The surface this antibody Fv covers is a stretch of beta strands and neighbouring loops on the CBM20 domain of glucoamylase ARB_02327-1 from Arthroderma benhamiae, where arginines and aspartates lie among polar and small hydrophobic residues. All structures and changes in binding here come from a structure prediction model, and none is measured at the bench.

Target sequence: TALPTKNNVRFRLLATTQVGEDVFLVGSIPELGSWDVKKAVPLNADIYADNCHQWYVDIELPTAVAFEYKFIRKRGGEVVWEQDPNRKYTVPQTCGVSGAIKRDTWR

Starting Fv: VH: QITLKESGPTLVKPTQTLTLTCTVSGFSLTSKAVHWIRQPPGKALEWLGVIYAYDNKSYNAAFMSRLTITKDNSKNQVVLTMNNMDPVDTATYYCAREYGAAFAFDYWGQGTLVTVSS VL: DIQMTQSPSSLSASVGDRVTITCKASQDLESGLAWYQQKPGKAPKLLIYDASKLQTGVPDRFSGSGYGTDFTFTISSLQPEDIATYFCQQENITPATFGQGTKLEIK

Structure prediction before any mutation:
């Protein structure tokens, strides 16, 4: 069986946000908008344990490609970027189709 | 009320193809992933695969060559197809909804026992 | 795949006893560990996720702890309705993998 060229990645971010604020993911590869805020991928905030704000998104990304990314928060047209440096990740390439979780906390 | 229910044949002959349908209610397949997990009698649970909200999939490598998961969002159905069944595939098959941002499962179907024998 | 090793395989205890079950992972999970209860002929029930967080509706006599590779599940005061098989599951990568279970009986 050929090695997969794409795998699912779940980005999970712990971030405390305000009412009306949304969280997005943006990064160096086309799937993450090539650093264009207008093409950033929105995160979901469905379910929490008490006092725990989890944001997440599932996205299929190319394997074995190193890329950089950041999270941004948007509220009423204002954009707040995560502080430097950019986060780095390479999606694992394994036999079979596997999924992975990248756990992050807003800096 | 969130529910999942597995349906399909309970007896399959060796080499035949198993098709199971998971019908979900109380949540959208466009927002939540659904997993297939089985339990051979008296043994540990075995994860088979997942179909994500965006139609991407992950399969356990041990079953990948004979396993397909598809879904129909408008019918609230997730379908498992497993080719070339063998008596060792006898198990209770579950569909389950993943919880939050992790691969944990908060709602499970009741399960359906599939027996593979001549 | 991440292997989960659970101990003991069976356990007999009296009502009111403190019960402890352990789970060891072959790789660092951080906090990514769930515990389930399964009664005969029934689907598993999620009790604990993220190593220590109690699922809604689960009595507080159930608890979990651990980080990394070593995890503990505790019932603080065993009740008759707690007769079941308990097992751990790593929640970080696919394939999700499960411990072999601990069968708990009341003496």
């Amino acid at each position: 069986t050929a090695l997969p060229t794409k795998n699912n990645v779940r980005f999970r971010l712990l971030a405390t946000t305000q009412v009306g604020e949304d969280v997005f993911l943006v990064g160096s590869i086309p799937e993450l908008g090539s650093w264009d805020v207008k093409k950033a991928v929105p995160l979901n905030a469905d379910i929490y344990a008490d006092n725990c704000h989890q944001w997440y998104v599932d996205i299929e990304l190319p394997t074995a490609v190193a890329f950089e990314y950041k999270f941004i928060r948007k509220r009423g047209g204002e954009v707040v970027w995560e502080q430097d440096p950019n986060r780095k990740y390479t999606v694992p390439q394994t036999c079979g189709v596997s999924g992975a979780i990248k756990r992050d906390t807003w800096r | 009320q969130i529910t999942l229910k597995e349906s399909g044949p309970t007896l399959v002959k060796p080499t035949q193809t198993l098709t199971l349908t998971c019908t979900v209610s109380g949540f959208s397949l466009t927002s939540k992933a659904v997993h297939w997990i089985r339990q051979p009698p008296g043994k540990a649970l075995e994860w088979l695969g997942v179909i994500y909200a965006y139609d991407n999939k992950s399969y356990n490598a041990a079953f990948m060559s004979r396993l397909t998961i598809t879904k129909d969002n408008s019918k609230n159905q997730v379908v498992l197809t497993m080719n070339n069944m063998d008596p060792v595939d006898t198990a209770t098959y579950y569909c389950a909804r993943e919880y939050g941002a992790a691969f944990a499962f908060d709602y499970w179907g009741q399960g359906t026992l599939v027996t593979v024998s001549s | 795949d991440i292997q989960m090793t659970q101990s003991p395989s069976s356990l007999s205890a009296s009502v009111g006893d403190r019960v402890t079950i352990t789970c060891k992972a072959s790789q660092d999970l951080e906090s990514g560990l769930a515990w389930y209860q399964q009664k005969p002929g029934k689907a598993p029930k999620l009790l604990i996720y993220d190593a220590s967080k109690l699922q809604t509706g689960v009595p507080d006599r159930f608890s979990g702890s651990g980080y990394g590779t070593d995890f503990t599940f505790t019932i603080s005061s065993l009740q008759p309705e707690d007769i079941a098989t308990y097992f751990c599951q790593q929640e970080n990568i696919t394939p999700a993998t499960f411990g072999q279970g601990t069968k708990l009986e009341i003496k």

Binder residues are marked HC (heavy chain) or LC (light chain), and unmarked residues are the target's. Numbering runs sequentially along each chain, without an antibody numbering scheme.

At the start, HC K32 forms a salt bridge with D46, and HC E98 with R10. CDR-H2 lies across N8, D58, V97 and S98, while CDR-L3 hydrogen bonds to G99 and R103. Each candidate is built on the running best, initially this design, and compared with it.

The first candidate, HC E98->Q/LC E30->D/LC T94->Q, is probably less likely to bind, by the model, and is dropped. Glutamine at HC 98 in CDR-H3 removes a negative charge near D58, but that same charge pairs with R10. LC T94 in CDR-L3 lies against G99 and hydrogen bonds to its backbone, whereas LC E30 only grazes R103. Losing the salt bridge or disturbing that backbone pairing could hurt, but the model cannot place this candidate reliably, so both are guesses.

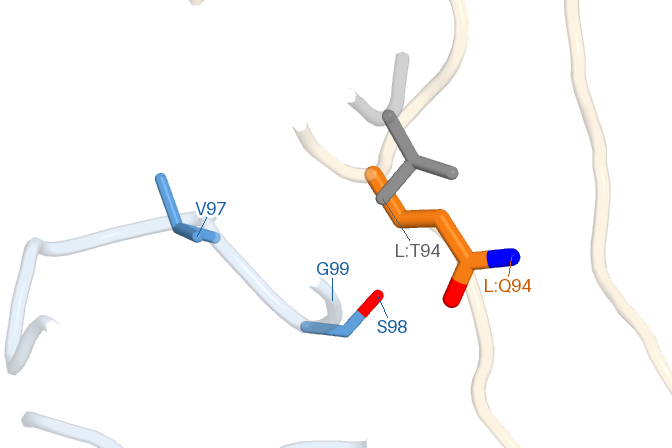
LC T94->Q beside V97, S98 and G99, with the old side chain gray, the new one orange and target residues blue. Throughout, dashed lines are the polar contacts of just the one model drawn; some don't hold up in repeat predictions, and the text doesn't count them.

HC Y52->S, on its own, makes binding less likely in the model. This CDR-H2 tyrosine rests against N8 and D58, and with serine no dependable binding arrangement emerges. The ring presumably supplies a broad contact surface that serine is too small to replace, and tyrosine stays.

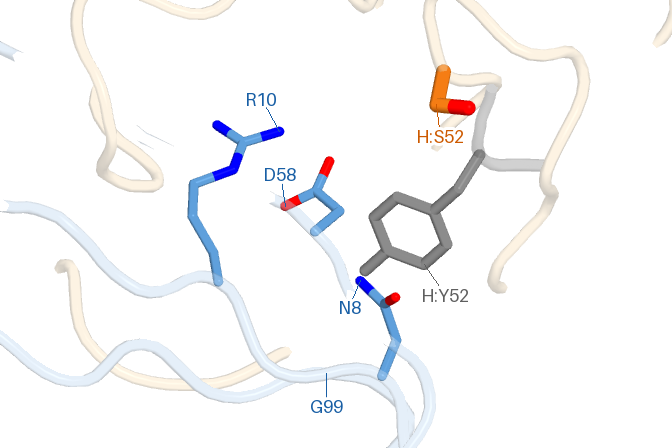
HC Y52->S with target N8, R10, D58 and G99.

With HC S58->L/HC A101->I/LC Y49->E, the model rates the Fv less likely to bind. In the running best, HC S58 sits against V97 and S98, HC A101 against R12 and Y56, and the framework residue LC Y49 has no lasting contact. Larger, branched side chains might crowd the first two sites, but the new placement is too uncertain to show that or to single out a swap.

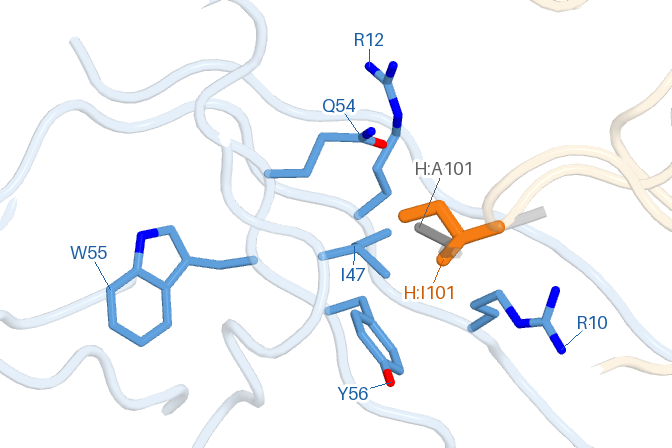
HC A101->I among target R10, R12, I47, Q54 and Y56.

Next comes HC K32->R/HC Y52->E/LC Y49->W, which is predicted to be less likely to bind, so the starting design stands. Again there are no trustworthy new contacts to read. Arginine preserves the charge facing D46, while glutamate at HC 52 replaces the ring with an acid where the tyrosine meets D58. Given the serine result, that swap is the natural suspect.

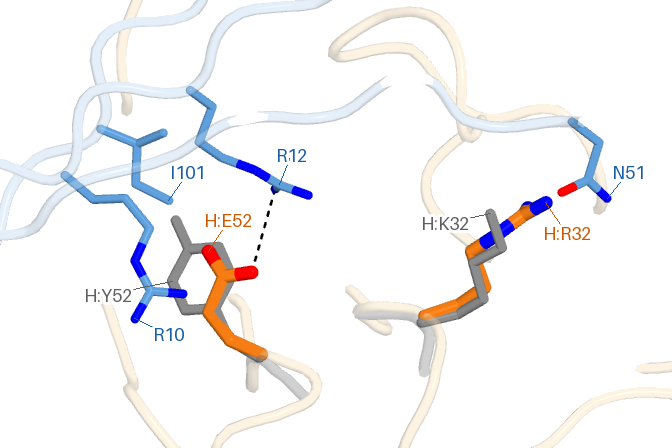
HC Y52->E and HC K32->R, with the old binder laid onto the new pose, near target R10, R12, N51 and I101.

HC K32->R/HC A101->G/HC F103->Y is far more likely to bind, by the model, and becomes the running best. HC R32 in CDR-H1 keeps the salt bridge to D46 and the hydrogen bond to Y56. In CDR-H3, glycine gives up alanine's packing against R12 and Y56 and only skims the surface. Where HC F103 leans on I101, the tyrosine lies over G99 and A100 and hydrogen bonds to N8 and the A100 backbone, polar contacts that a phenylalanine side chain cannot offer.

Elsewhere, LC D50 gains salt bridges with R12 and R103, and LC N92 settles against I101. The added hydroxyl and a more flexible loop may together seat the Fv better, though the credit belongs to the swaps as a set.

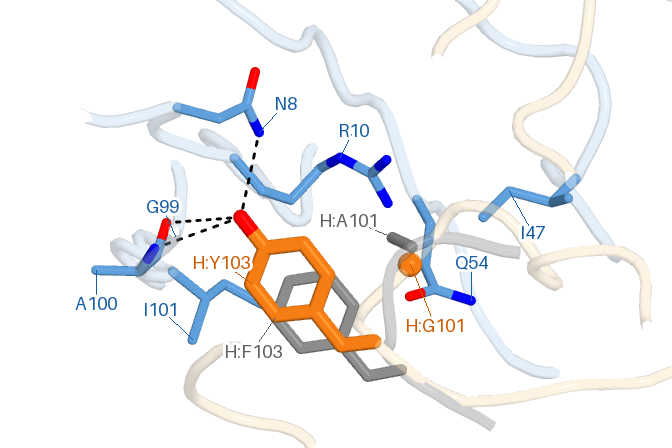
HC F103->Y and HC A101->G with target N8, R10, I47, Q54, G99, A100 and I101.

The model finds HC Y99->R/LC E30->L/LC I93->M less likely to bind than this new running best. LC E30 in CDR-L1 by now has a salt bridge with R103, which leucine forfeits. Methionine at LC 93 keeps isoleucine's contact with V97 but not A100, and HC 99 is marginal with either side chain. HC R32 also loses its bonds to D46 and Y56, although HC S31 and HC Y54 gain contacts. The lost charge pairs are a plausible cause.

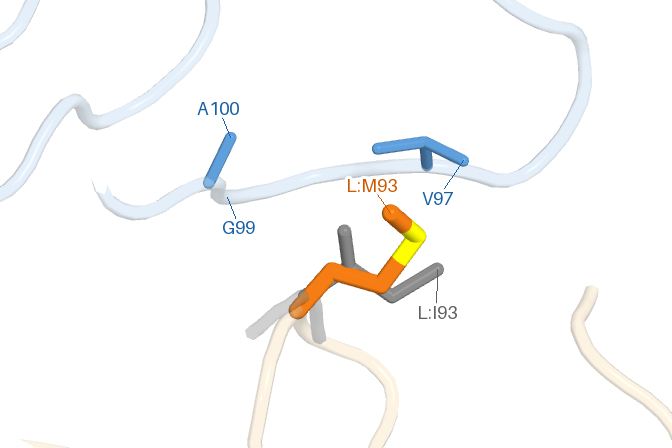
LC I93->M next to target V97, G99 and A100.

For HC Y103->V/LC L29->E/LC I93->L, binding is computed to be less likely, and the running best holds. Valine at HC 103 makes no stable contact, so the tyrosine's packing and its hydrogen bonds to N8 and A100 disappear. The other swaps change little: LC 29 still brushes R103, and LC 93 still covers V97 and A100. That points toward the valine in this combination, without isolating it.

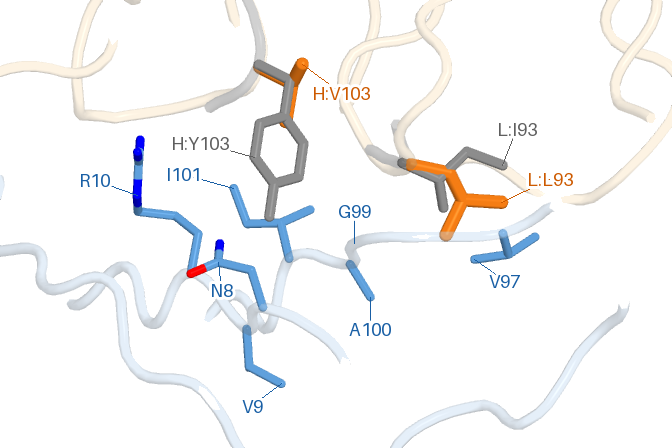
HC Y103->V and LC I93->L with target N8, R10, V97, G99, A100 and I101.

The single swap LC I93->Q is more likely to bind, according to the model, and is carried forward. Glutamine in this CDR-L3 position stays against V97, loses the packing with A100 and shows no new hydrogen bond, so the contacts do not explain the gain. A polar side chain may simply be more comfortable there.

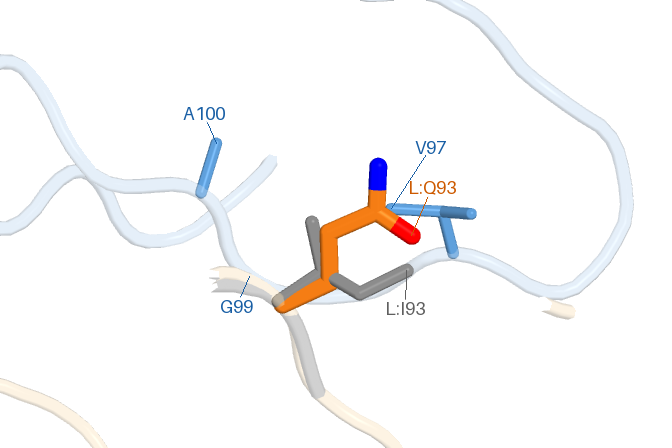
LC I93->Q beside target V97, G99 and A100.

HC E98->D/HC Y99->R/HC A102->T, all in CDR-H3, comes out slightly more likely to bind in the model and takes over as the running best. The shorter aspartate retains the R10 salt bridge without sitting close to the like charge of D58. Threonine turns alanine's faint contacts into packing against I101 and a backbone hydrogen bond to R10. Arginine, however, gives up the tyrosine's hydrogen bond to Q54 and most of its contact with I47. Less repulsion and better packing may narrowly outweigh that loss, though contacts also shift in CDR-H1 and CDR-H2.

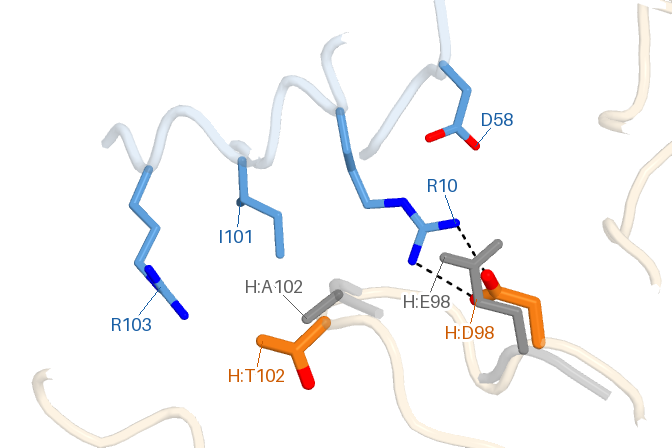
HC A102->T and HC E98->D with target R10, D58, I101 and R103.

HC K57->N/HC Y103->V/LC E91->F leaves the modelled likelihood of binding about the same and is not kept. HC 57 bonds to N8 through its backbone, which asparagine does just as well, and LC F91 only grazes I101 and R103. Valine at HC 103 keeps contact with R10 but loses G99, A100 and I101. Meanwhile HC Y54 picks up N8, D58 and I59, which may compensate. The tyrosine at HC 103 is evidently not indispensable in every setting.

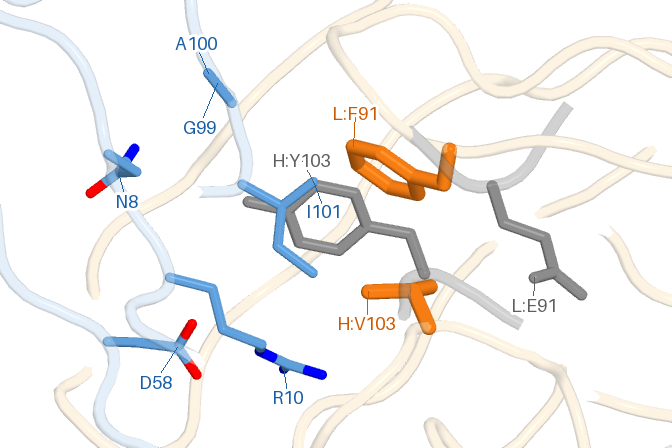
HC Y103->V and LC E91->F with target N8, R10, D58, G99, A100 and I101.

Taken alone, HC G101->Y is less likely to bind, by the model. Tyrosine presses against R12, L14, I47 and Q54, a patch that glycine hardly engages. Other loops rearrange, though: HC S31 loses its bond to N44, HC R32 its packing with D46, and HC N56 its bond to the D58 backbone. New contacts from HC Y54 and HC N56 apparently do not make up the difference.

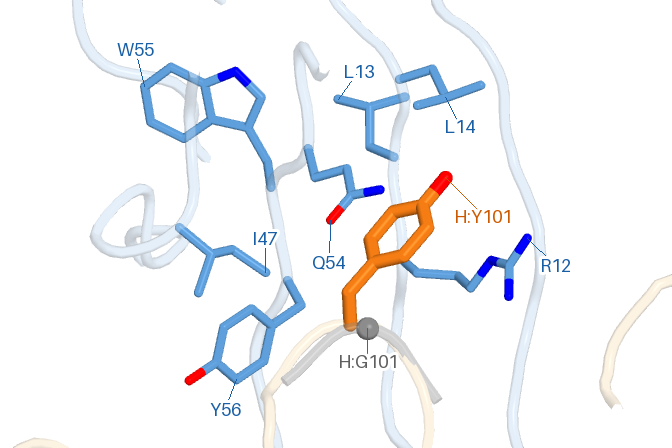
HC G101->Y against target R12, L14, I47, Q54 and Y56.

Combined as HC S58->T/HC R99->Y/HC G101->Y, the same swap gives a candidate the model considers about as likely to bind as the running best, which stays. HC Y101 covers the same patch, and the same CDR-H1 contacts go. Threonine at HC 58 holds S98 but drops serine's bond to N8, while the restored HC Y99 rests on I47 and HC R32 regains Y56. The companion swaps seem to offset the cost of HC Y101, but their shares cannot be separated.

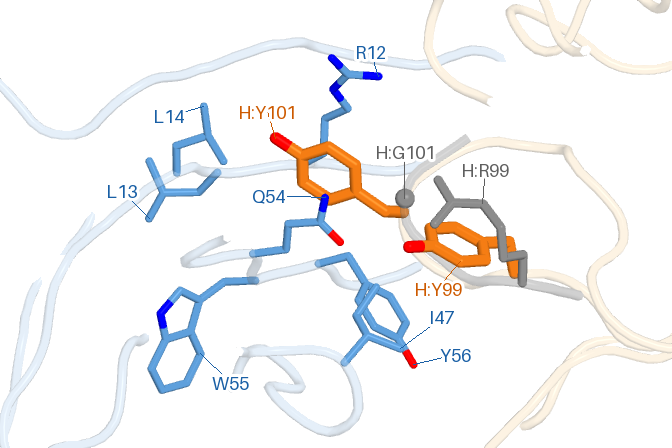
HC G101->Y and HC R99->Y with target R12, L14, I47, Q54 and Y56.

HC Y52->T/HC G101->Y/LC N92->W is far less likely to bind in the model's view. Threonine at HC 52 still meets D58 but no longer N8, and HC N56 loses its hydrogen bonds to both. Tryptophan at LC 92 lies against R103 and bonds to it through the backbone, in place of asparagine's hydrogen bond. HC Y101 sits as before. The drop exceeds that of HC G101->Y alone and fits the earlier trouble at HC 52, though the tryptophan may contribute.

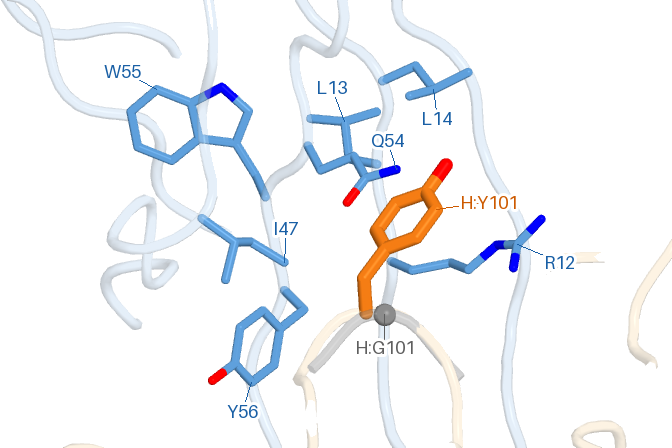
HC G101->Y near target R12, L13, L14, I47 and Q54.

After HC S31->V, predicted binding is about as likely as before, and serine is retained. The backbone hydrogen bond from this CDR-H1 position to N44 survives, and valine adds packing against N44 and D46. Across the interface, LC E30 and LC N92 lose their bonds to R103, so gains and losses may cancel.

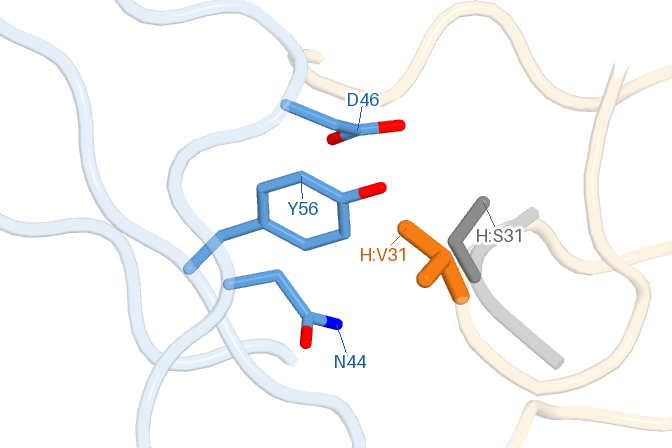
HC S31->V beside target N44, D46 and Y56.

HC G101->W is, by the model, roughly as likely to bind as the running best and does not replace it. Tryptophan spreads over R12, L13, L14, I47 and Q54, where glycine makes at most light contact, and only the packing of HC T102 against I101 is lost. Size alone therefore cannot explain the tyrosine result. What may matter is that tryptophan leaves the CDR-H1 and CDR-H2 contacts in place.

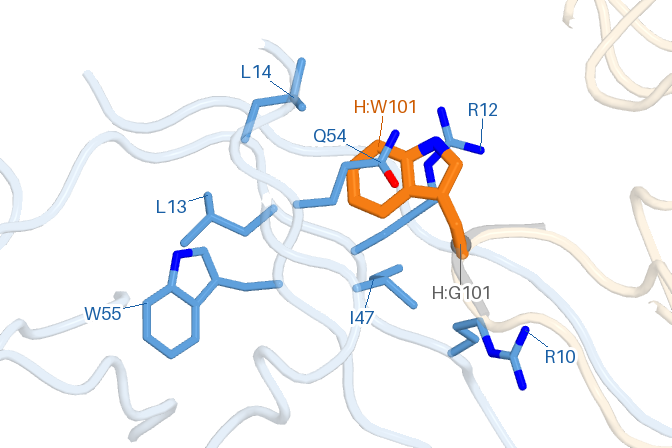
HC G101->W among target R12, L13, L14, I47 and Q54.

The best design overall carries HC K32->R/HC E98->D/HC Y99->R/HC A101->G/HC A102->T/HC F103->Y/LC I93->Q. The model places it confidently and finds it far more likely to bind than the start.

Final Fv: VH: QITLKESGPTLVKPTQTLTLTCTVSGFSLTSRAVHWIRQPPGKALEWLGVIYAYDNKSYNAAFMSRLTITKDNSKNQVVLTMNNMDPVDTATYYCARDRGGTYAFDYWGQGTLVTVSS VL: DIQMTQSPSSLSASVGDRVTITCKASQDLESGLAWYQQKPGKAPKLLIYDASKLQTGVPDRFSGSGYGTDFTFTISSLQPEDIATYFCQQENQTPATFGQGTKLEIK

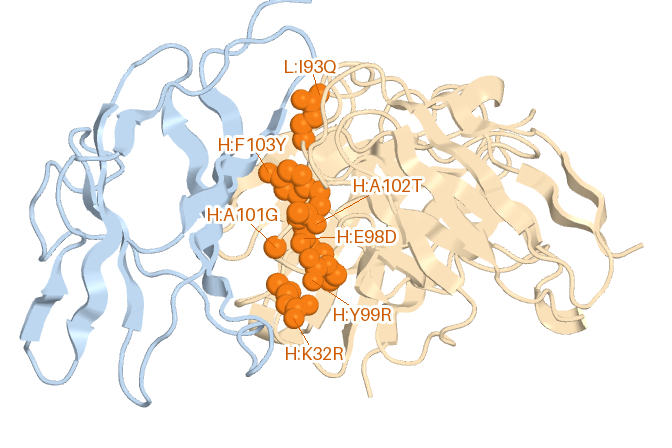
The whole final complex, with the target pale blue, the binder pale orange and side chains that differ from the start as orange spheres.

Against this target, the predictions favor matched charges: a basic residue at HC 32 for D46, an acid at HC 98 for R10, perhaps best kept short to avoid D58, and an acid at LC 30 for R103. They favor tyrosine at HC 52 over N8 and D58, surrounded by the hydrogen bonds of HC N56, HC S58 and the HC 57 backbone. Along the stretch from V97 to R103, the preferred design uses side chains that can pack or hydrogen bond: HC Y103, HC T102, LC N92, LC Q93 and LC T94. Of the adopted swaps, only glutamine at LC 93 is shown to help by itself.

The main thing to avoid is replacing HC Y52, since every candidate that does so fares worse. Neutralizing the paired acids also looks risky, and valine at HC 103 is tolerated in only one of two settings. At HC 101 glycine is enough: large aromatic rings touch more of the target there, but at best leave predicted binding where it is.